Designing a minibinder for a loop-rich site on a CBM96 protein

A surface made mostly of loops poses an awkward chemical problem. Its amides, charges and exposed backbone are already comfortable in water, and its few oily side chains lie scattered among them. A binder has to cover those patches while compensating the polar groups it buries. Our site belongs to a carbohydrate-binding module family 96 domain-containing protein from Linderina pennispora. All the structures here, and every gain or loss in binding, come from computation rather than experiment.

The target sequence: MQFFATTVAFLAAAMTTSAAPAFGSSFTISASKDATIGMSQNSYYTAQGTAKTLDASNKPDNVSEILIGFSLPDQAVQNSNYITKCTLDLPFFQTPGHGLTKIMAIRAEGSWDEARVSGANKPAKVGDYSEYTIDSNEDFRLDVTAMCKEAGSQGGELSFYIASPDVPYAATSREGGRPAALDFEVYFPGN

The starting minibinder: MKDIIYLTKNELSEYAYLHFLSYAKDEDYEDIAEKIIVFGPDGEDLTEEFREILEKLKEKYKK

The predicted pose of the binder on its target:
């Protein structure tokens, strides 16, 4: 019966060398809040979070930015180091015909009330603007991977300001039926 | 006619950069910038500081 000891050692070795396979996962979340933030005299004190449209403009008589908020799911928070791609999917321009244009995005602090937010109480900006060249005639998506990884490591509230320095960007809001989305790709390399 | 914009002091550099991106190549850049007045949330006049930042941006990206 000596060969039973060899079989047991063989099973023990197999149990100690098991490795989880690498795998990927994808998921999408929708913005939980959005608002136009006015910084011009006529709009600075006006809460616009319930409007059906959003506006980002750098015209001197109408300076505004779009503010978009997400609550990241536990998957993104707990696995922020494994996020390989994070894409901000913005509603298309309501007024097309501008061709290639510049869109700017910057993180905002995530603690703000959609119903009350205005230029006068807006959340602080975090870090620097990222710059994107996009086609204003088509759907567009912004690579915000670094921002998503950072937010996940910090408790999972992620907000963005969107600015449009070249041309006004007007879009349907989540109240109008077109919420922005975040698309995540997560990759677990295994053991 | 003047265009009044409200910014926090921490936002001046970001907005000045966005403004520069919007208008730096415009023939009327100086006229547009001259018409802008910037106030802080409590009414502090930040216009001169804004213009100083714009001037530094123009020098940085000269040519």
């Amino acid at each position: 019966m000596q060969f039973f000891a060899t079989t047991v050692a063989f099973l023990a070795a197999a149990m100690t060398t098991s490795a989880a396979p690498a795998f990927g996962s994808s998921f999408t979340i929708s913005a939980s809040k959005d608002a136009t933030i006015g910084m011009s005299q006529n709009s600075y004190y006006t809460a616009q979070g319930t409007a059906k449209t959003l506006d980002a403009s750098n015209k001197p008589d109408n300076v505004s930015e779009i503010l978009i908020g997400f609550s990241l799911p536990d998957q993104a928070v707990q696995n922020s180091n494994y996020i390989t791609k994070c894409t901000l999917d913005l509603p298309f321009f309501q007024t097309p015909g501008h061709g290639l244009t510049k869109i700017m995005a910057i993180r905002a602090e995530g603690s703000w009330d959609e119903a009350r937010v205005s230029g006068a109480n807006k959340p602080a900006k975090v870090g620097d603007y990222s710059e994107y060249t996009i086609d204003s005639n088509e759907d567009f998506r912004l690579d915000v991977t670094a921002m998503c990884k950072e937010a996940g490591s910090q408790g999972g509230e992620l907000s963005f300001y969107i600015a449009s320095p070249d041309v006004p960007y007007a879009a349907t809001s989540r109240e109008g039926g077109r919420p922005a989305a975040l698309d995540f790709e997560v990759y677990f390399p295994g053991n | 006619m003047k265009d009044i914009i409200y910014l926090t002091k921490n936002e001046l550099s970001e907005y000045a950069y966005l403004h520069f991106l919007s208008y730096a190549k415009d023939e009327d850049y100086e006229d547009i910038a001259e018409k802008i007045i910037v106030f802080g949330p409590d009414g502090e006049d930040l216009t001169e500081e804004f213009r100083e930042i714009l001037e530094k941006l123009k020098e940085k990206y000269k040519k």

The binder meets the target mainly with its first strand and first helix. The strand pairs with the backbone of target residues M39 and Q41. The helix reaches from the target's N58 and P60 loop across to M104 and Y129, and places binder E11 against target K122 and K125. Each trial modifies the best design so far and is compared with it.

The first trial is I5V, and the model suggests that it leaves affinity about where it was. Valine, one carbon smaller than isoleucine, rests against the same target residues, M39 and V63. The helix loses several hydrogen bonds to target N58 while new packing appears around N58 and P60, with no clear net effect. Isoleucine stays.

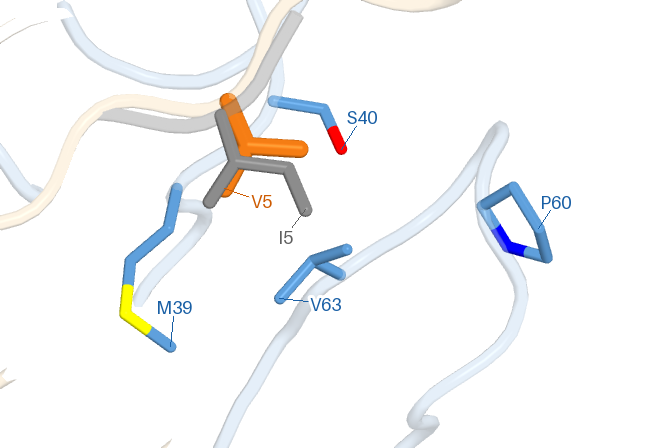
I5V beside target M39, P60 and V63, with the old side chain in gray, the new one in orange and target residues in blue. Dashes in these pictures mark polar contacts in a single prediction; the text counts only contacts that most of the models share.

In the second trial, the E14Q substitution greatly enhances predicted affinity. This helix position still lies against target Y129, but now also hydrogen bonds to the backbone of target G127, and binder Y17 comes to rest on target M104. Glutamine keeps glutamate's shape while dropping its charge and adding a hydrogen bond donor, which may make it easier to bury here. E14Q is carried forward.

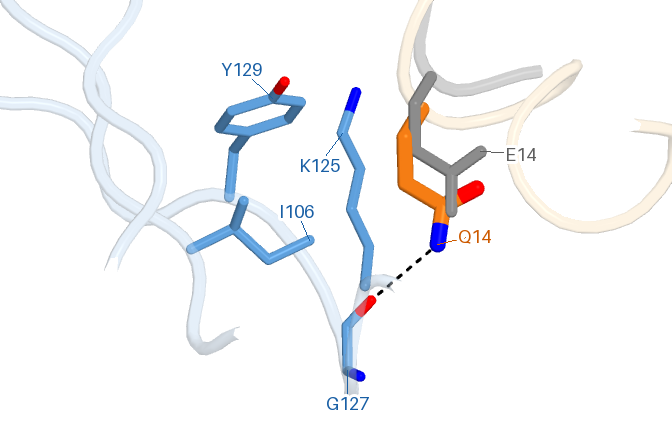
E14Q with target K125, G127 and Y129.

The third trial alters the binder by Y6Q and L21A. Its predicted grip is loosened severely, and no reliable pose emerges. On the strand, Y6 had paired its backbone with target M39 and laid its ring against Q41 and Y44; on the helix, L21 had covered target M104. Both changes remove packing surface, so either could be responsible. Neither is kept.

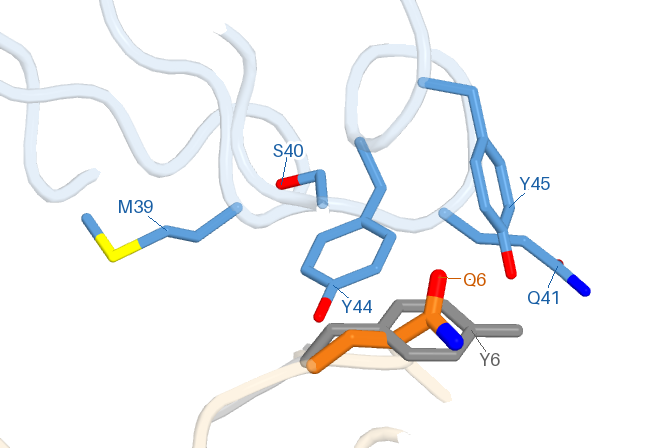
Y6Q with target M39, Q41 and Y44.

The fourth trial, Y6W with E11Y, is computed to be strongly unfavorable, again without a trustworthy pose. Tryptophan puts a larger ring beside target Q41 and Y44, while tyrosine cannot replace the salt bridges from binder E11 to target K122 and K125. Crowding and lost charge pairing are both plausible causes, and the pair is dropped.

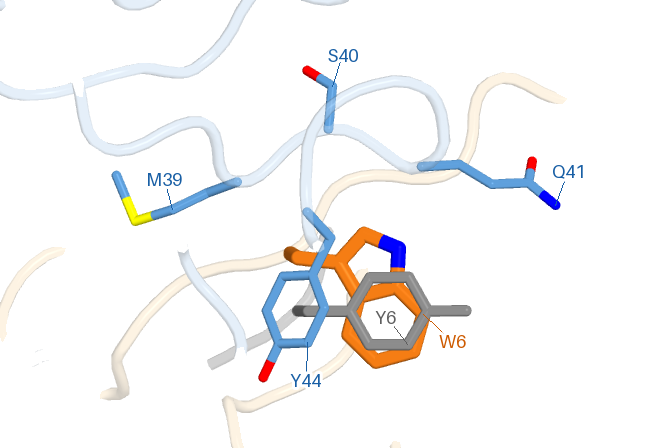
Y6W with target M39, Q41 and Y44.

For the fifth trial, the model suggests that S22R leaves affinity lower than before. Serine had hydrogen bonded to target N58 and the backbone of P165. Arginine only grazes these loops, and binder Y23 loses its contacts with target N58 and P60. A new salt bridge from binder K25 to target D166 does not make up the difference. A long, charged side chain may unsettle this end of the helix, so serine stays.

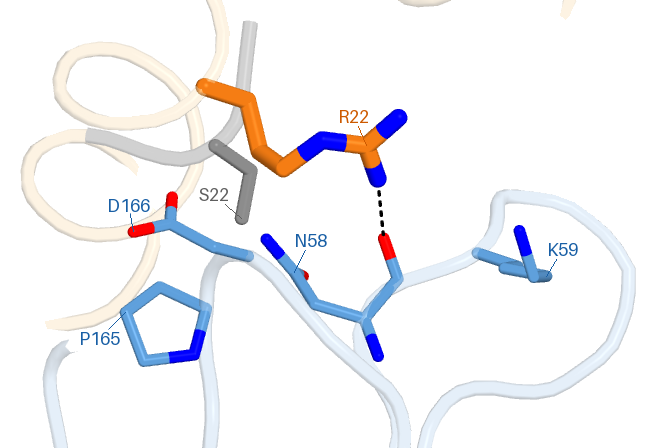
S22R with target N58, K59, P165 and D166.

In the sixth trial, the L18Y and H19F substitutions together enhance predicted affinity. Leucine at binder position 18 had touched target M104, Y129 and A163. Tyrosine lies against K102, M104 and P165 and hydrogen bonds to E131, a natural match for an oily patch with a polar rim. Next door, histidine had hardly reached target N58, whereas phenylalanine packs against P60, and aromatic rings often sit well on proline. The gain belongs to the pair, and comes even though binder Q14 loses its bond to target G127. Both changes join the best design so far.

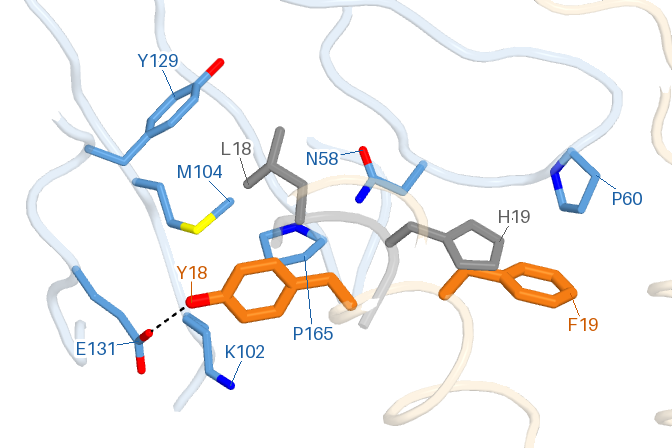
L18Y and H19F with target P60, K102, M104, E131 and P165.

The seventh trial alters the binder by Y18F, and its modelled grip loosens. The ring still covers target M104 and P165 and now touches Y129, but the contact with K102 and the hydrogen bond to E131 are gone. Since the only chemical difference is a hydroxyl, that group appears to matter, probably by anchoring the ring to E131. Tyrosine is retained.

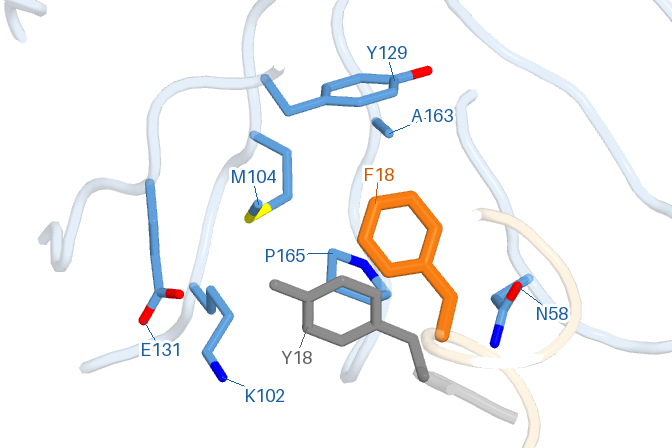
Y18F with target K102, M104, Y129, E131 and P165.

The eighth trial combines Y15L and I36V, a strongly unfavorable prediction with no dependable pose. Binder Y15 had packed against target N58 and V63 and hydrogen bonded to the N58 backbone. Leucine has neither that reach nor a hydroxyl. Valine also shortens a side chain on the second strand that had touched target P60. This trial alone cannot divide the blame, and both changes are discarded.

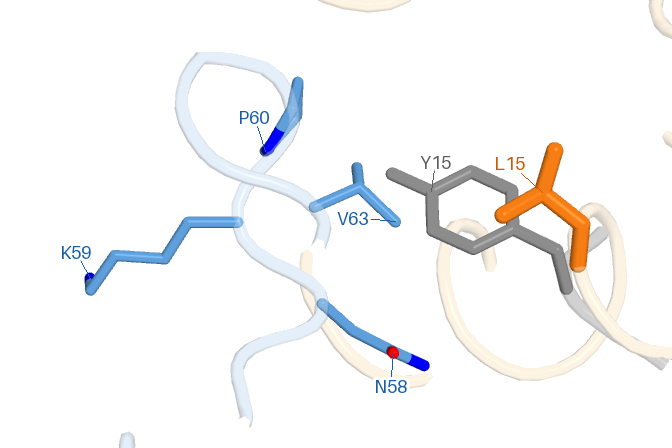
Y15L laid onto the earlier design's pose, with target N58, P60 and V63.

In the ninth trial, the model suggests that I4K with S22A leaves affinity essentially unchanged. Lysine keeps the strand's backbone hydrogen bond to target Q41 and still leans on that residue. Alanine gives up serine's hydrogen bonds to target P165 and D166, at no apparent cost unless lysine offsets it. Such bonds may be worth little more than the bonds to water they replace. The best design so far stands.

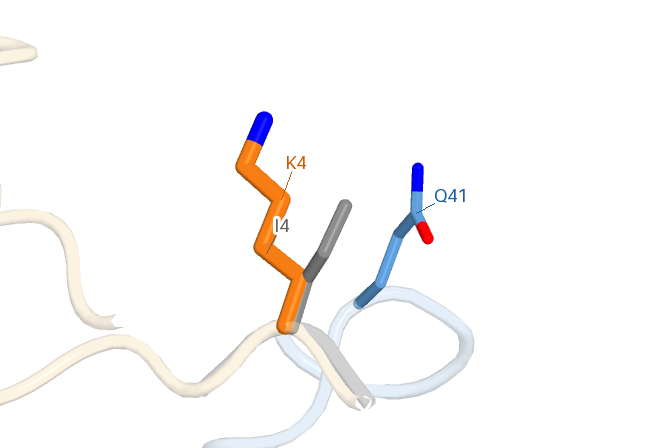
I4K with target Q41.

In the tenth trial, the Q14F and I36T substitutions reduce predicted affinity. Phenylalanine extends position 14's packing from target Y129 to M104 and A163, while the smaller, more polar threonine nearly loses touch with target P60. Binder S22 also loses its bond to target D166. Either change could be the cause, but a wider hydrophobic footprint does not guarantee a gain. Neither is kept.

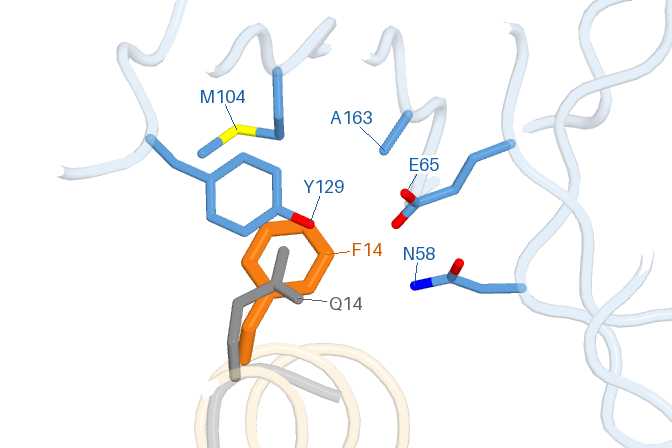
Q14F with target M104, Y129 and A163.

The eleventh trial alters the binder by D3L and F19M, and its computed grip becomes far looser. Leucine touches target P60 and D61 just as aspartate did. Methionine, however, leaves P60 and only brushes N58, while binder Y15 shifts from target N58 toward M39 and E65. Losing the ring on proline may let the helix slip, although a role for D3L cannot be excluded. The pair is set aside.

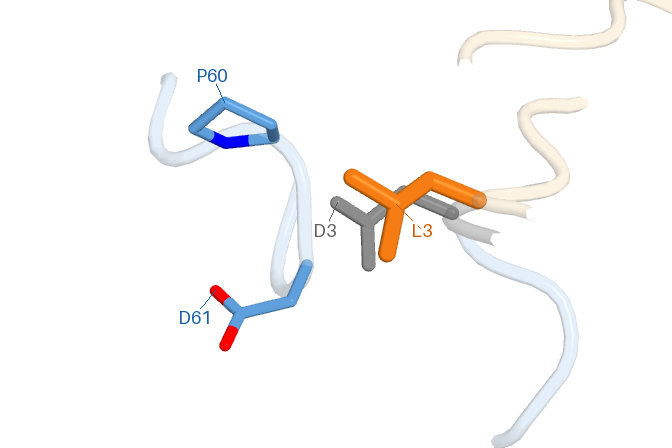
D3L with target P60 and D61.

The twelfth trial, I4A, has no appreciable predicted effect. Even alanine keeps the backbone hydrogen bond and the packing against target Q41. This strand position seems to contribute mostly through its main chain, which would explain why a much smaller side chain serves about as well. With nothing gained, isoleucine stays.

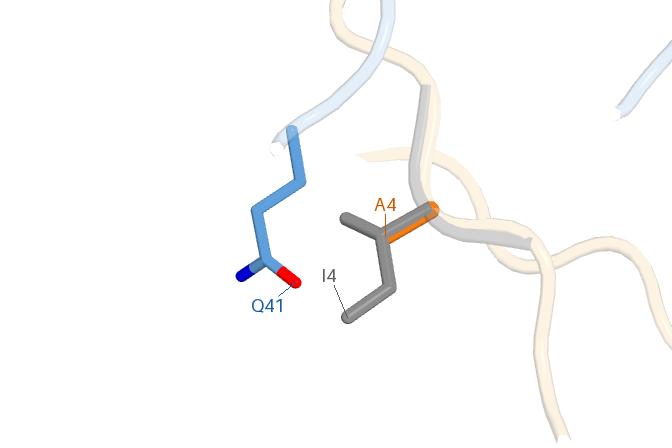
I4A with target Q41.

For the thirteenth trial, the model suggests that Y6E leaves affinity far lower than before, and it finds no convincing pose. This time position 6 changes alone. Glutamate replaces the broad ring that lay against target Q41 and Y44 with a flexible, charged side chain, so lost packing and the cost of burying a charge may both contribute. The change is rejected.

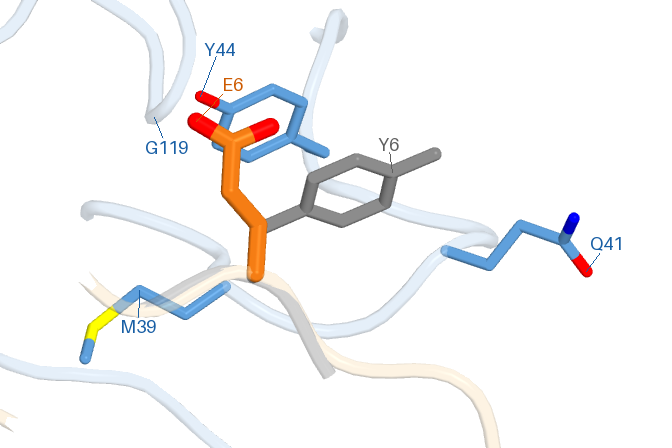
Y6E laid onto the earlier design's pose, with target M39, Q41 and Y44.

In the fourteenth trial, the Y6N substitution sharply reduces predicted affinity. Asparagine preserves the backbone pairing with target M39, adds a second hydrogen bond to that backbone and still touches Y44. It loses the packing on Q41, however, and the helix loses contacts with target K102 and D166. An extra hydrogen bond seems a poor trade for tyrosine's fit, and Y6 remains.

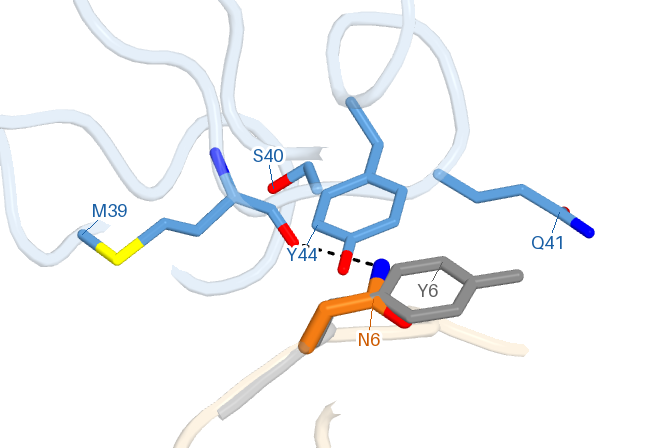
Y6N with target M39, Q41 and Y44.

The fifteenth trial alters the binder by S22Y and I36V, and its modelled grip stays much as it was. Tyrosine exchanges serine's hydrogen bonds for packing on target P165 and D166, so bulk alone probably does not explain the earlier arginine result. Valine makes only marginal contact with target P60. Its being tolerated here points to Y15L as the likelier cause of the eighth trial's loss. Neither change is adopted.

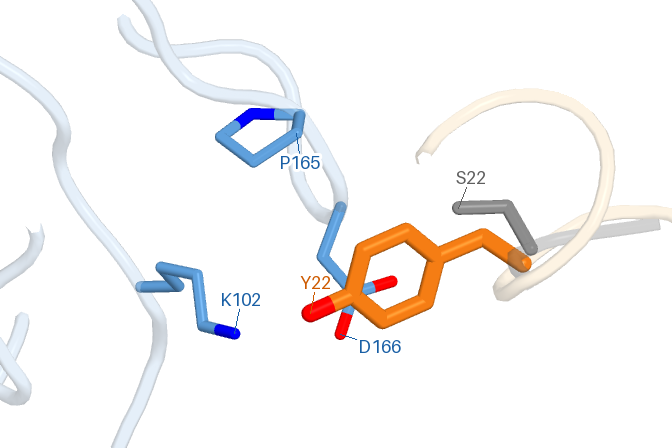
S22Y with target K102, P165 and D166.

The sixteenth trial, Y18N with P41I, is predicted to be strongly unfavorable and yields no reliable pose. Asparagine is probably too short to span target K102, M104 and P165 and reach E131 as tyrosine did. Binder P41 had only skimmed target Y44, but replacing a loop proline can affect the binder's own shape, so it remains a suspect too. Both changes are dropped.

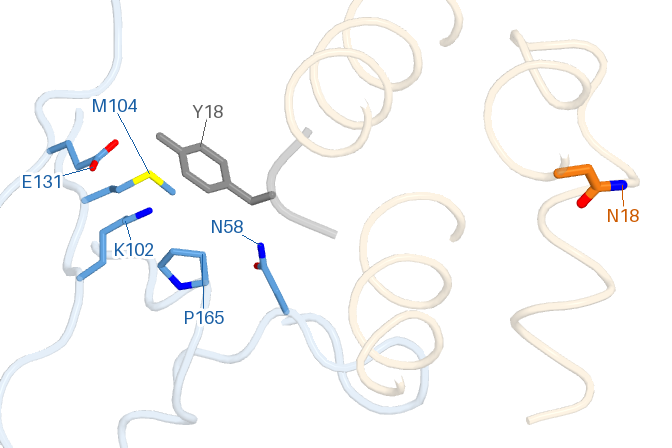
Y18N laid onto the earlier design's pose, with target K102, M104, E131 and P165.

In the seventeenth trial, the model suggests that I4L leaves affinity about the same. Leucine keeps both the backbone hydrogen bond and the packing with target Q41, as lysine and alanine did. This strengthens the case that side chain identity matters little here. The best design so far is unchanged.

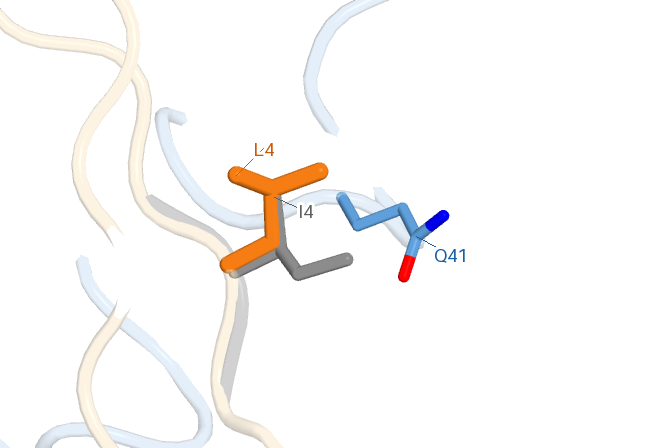
I4L with target Q41.

In the eighteenth trial, the Y6V and F19Y substitutions reduce predicted affinity. Valine keeps the backbone bond to target M39 and touches Y44, but no longer packs against Q41. Tyrosine at position 19 stays on target P60, although binder Y23 loses its contact there. The loss fits the other results at position 6, but the added hydroxyl at 19 could share responsibility. Neither change is kept.

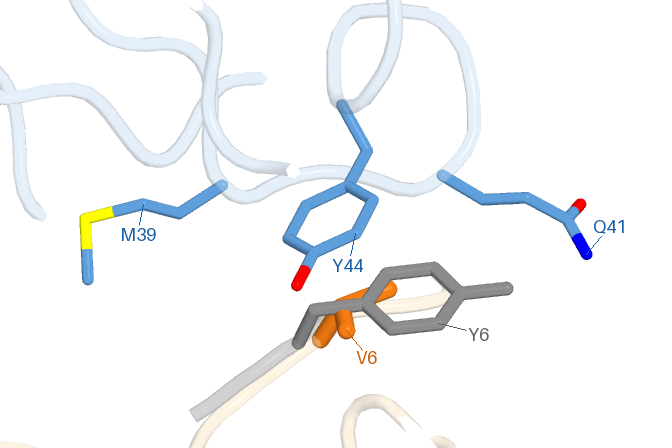
Y6V with target M39, Q41 and Y44.

The best design overall comes from the sixth trial and carries E14Q, L18Y and H19F. It is predicted to bind far better than the starting design, with a confidently modelled interface.

Its sequence: MKDIIYLTKNELSQYAYYFFLSYAKDEDYEDIAEKIIVFGPDGEDLTEEFREILEKLKEKYKK

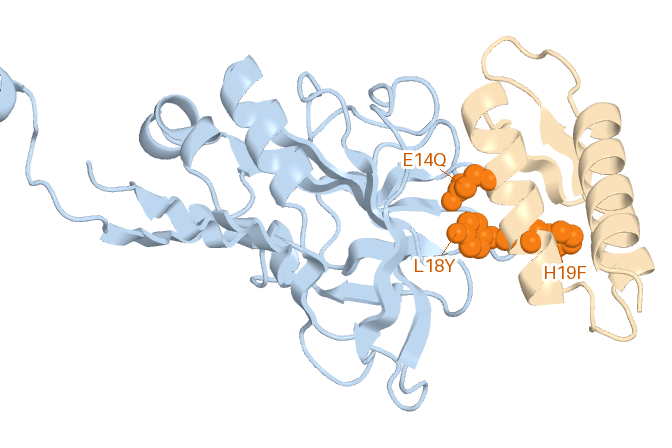
The final complex, with the target in pale blue, the binder in pale orange and side chains that differ from the start as orange spheres.

For this target, the predictions favor a binder strand paired with the backbone of target M39 and Q41, beside a helix bearing well-placed aromatic rings. The clearest preferences are for tyrosine at binder position 6, against target Q41 and Y44, and tyrosine at 18, covering target M104 and P165 with its hydroxyl on E131. Position 14 does much better with glutamine than glutamate beside target Y129. Evidence from paired changes also supports keeping Y15 against target N58 and V63 and F19 on target P60, and more tentatively E11 between target K122 and K125.

Binder position 4 accepts varied side chains, position 5 tolerates valine, and position 22 appears to accept alanine or tyrosine. The predictions argue against small polar or acidic replacements for Y6, removing the hydroxyl of Y18, a negative charge at 14 and arginine at 22. They favor rings that fit the target's oily patches, with polar groups that meet a partner at the rim.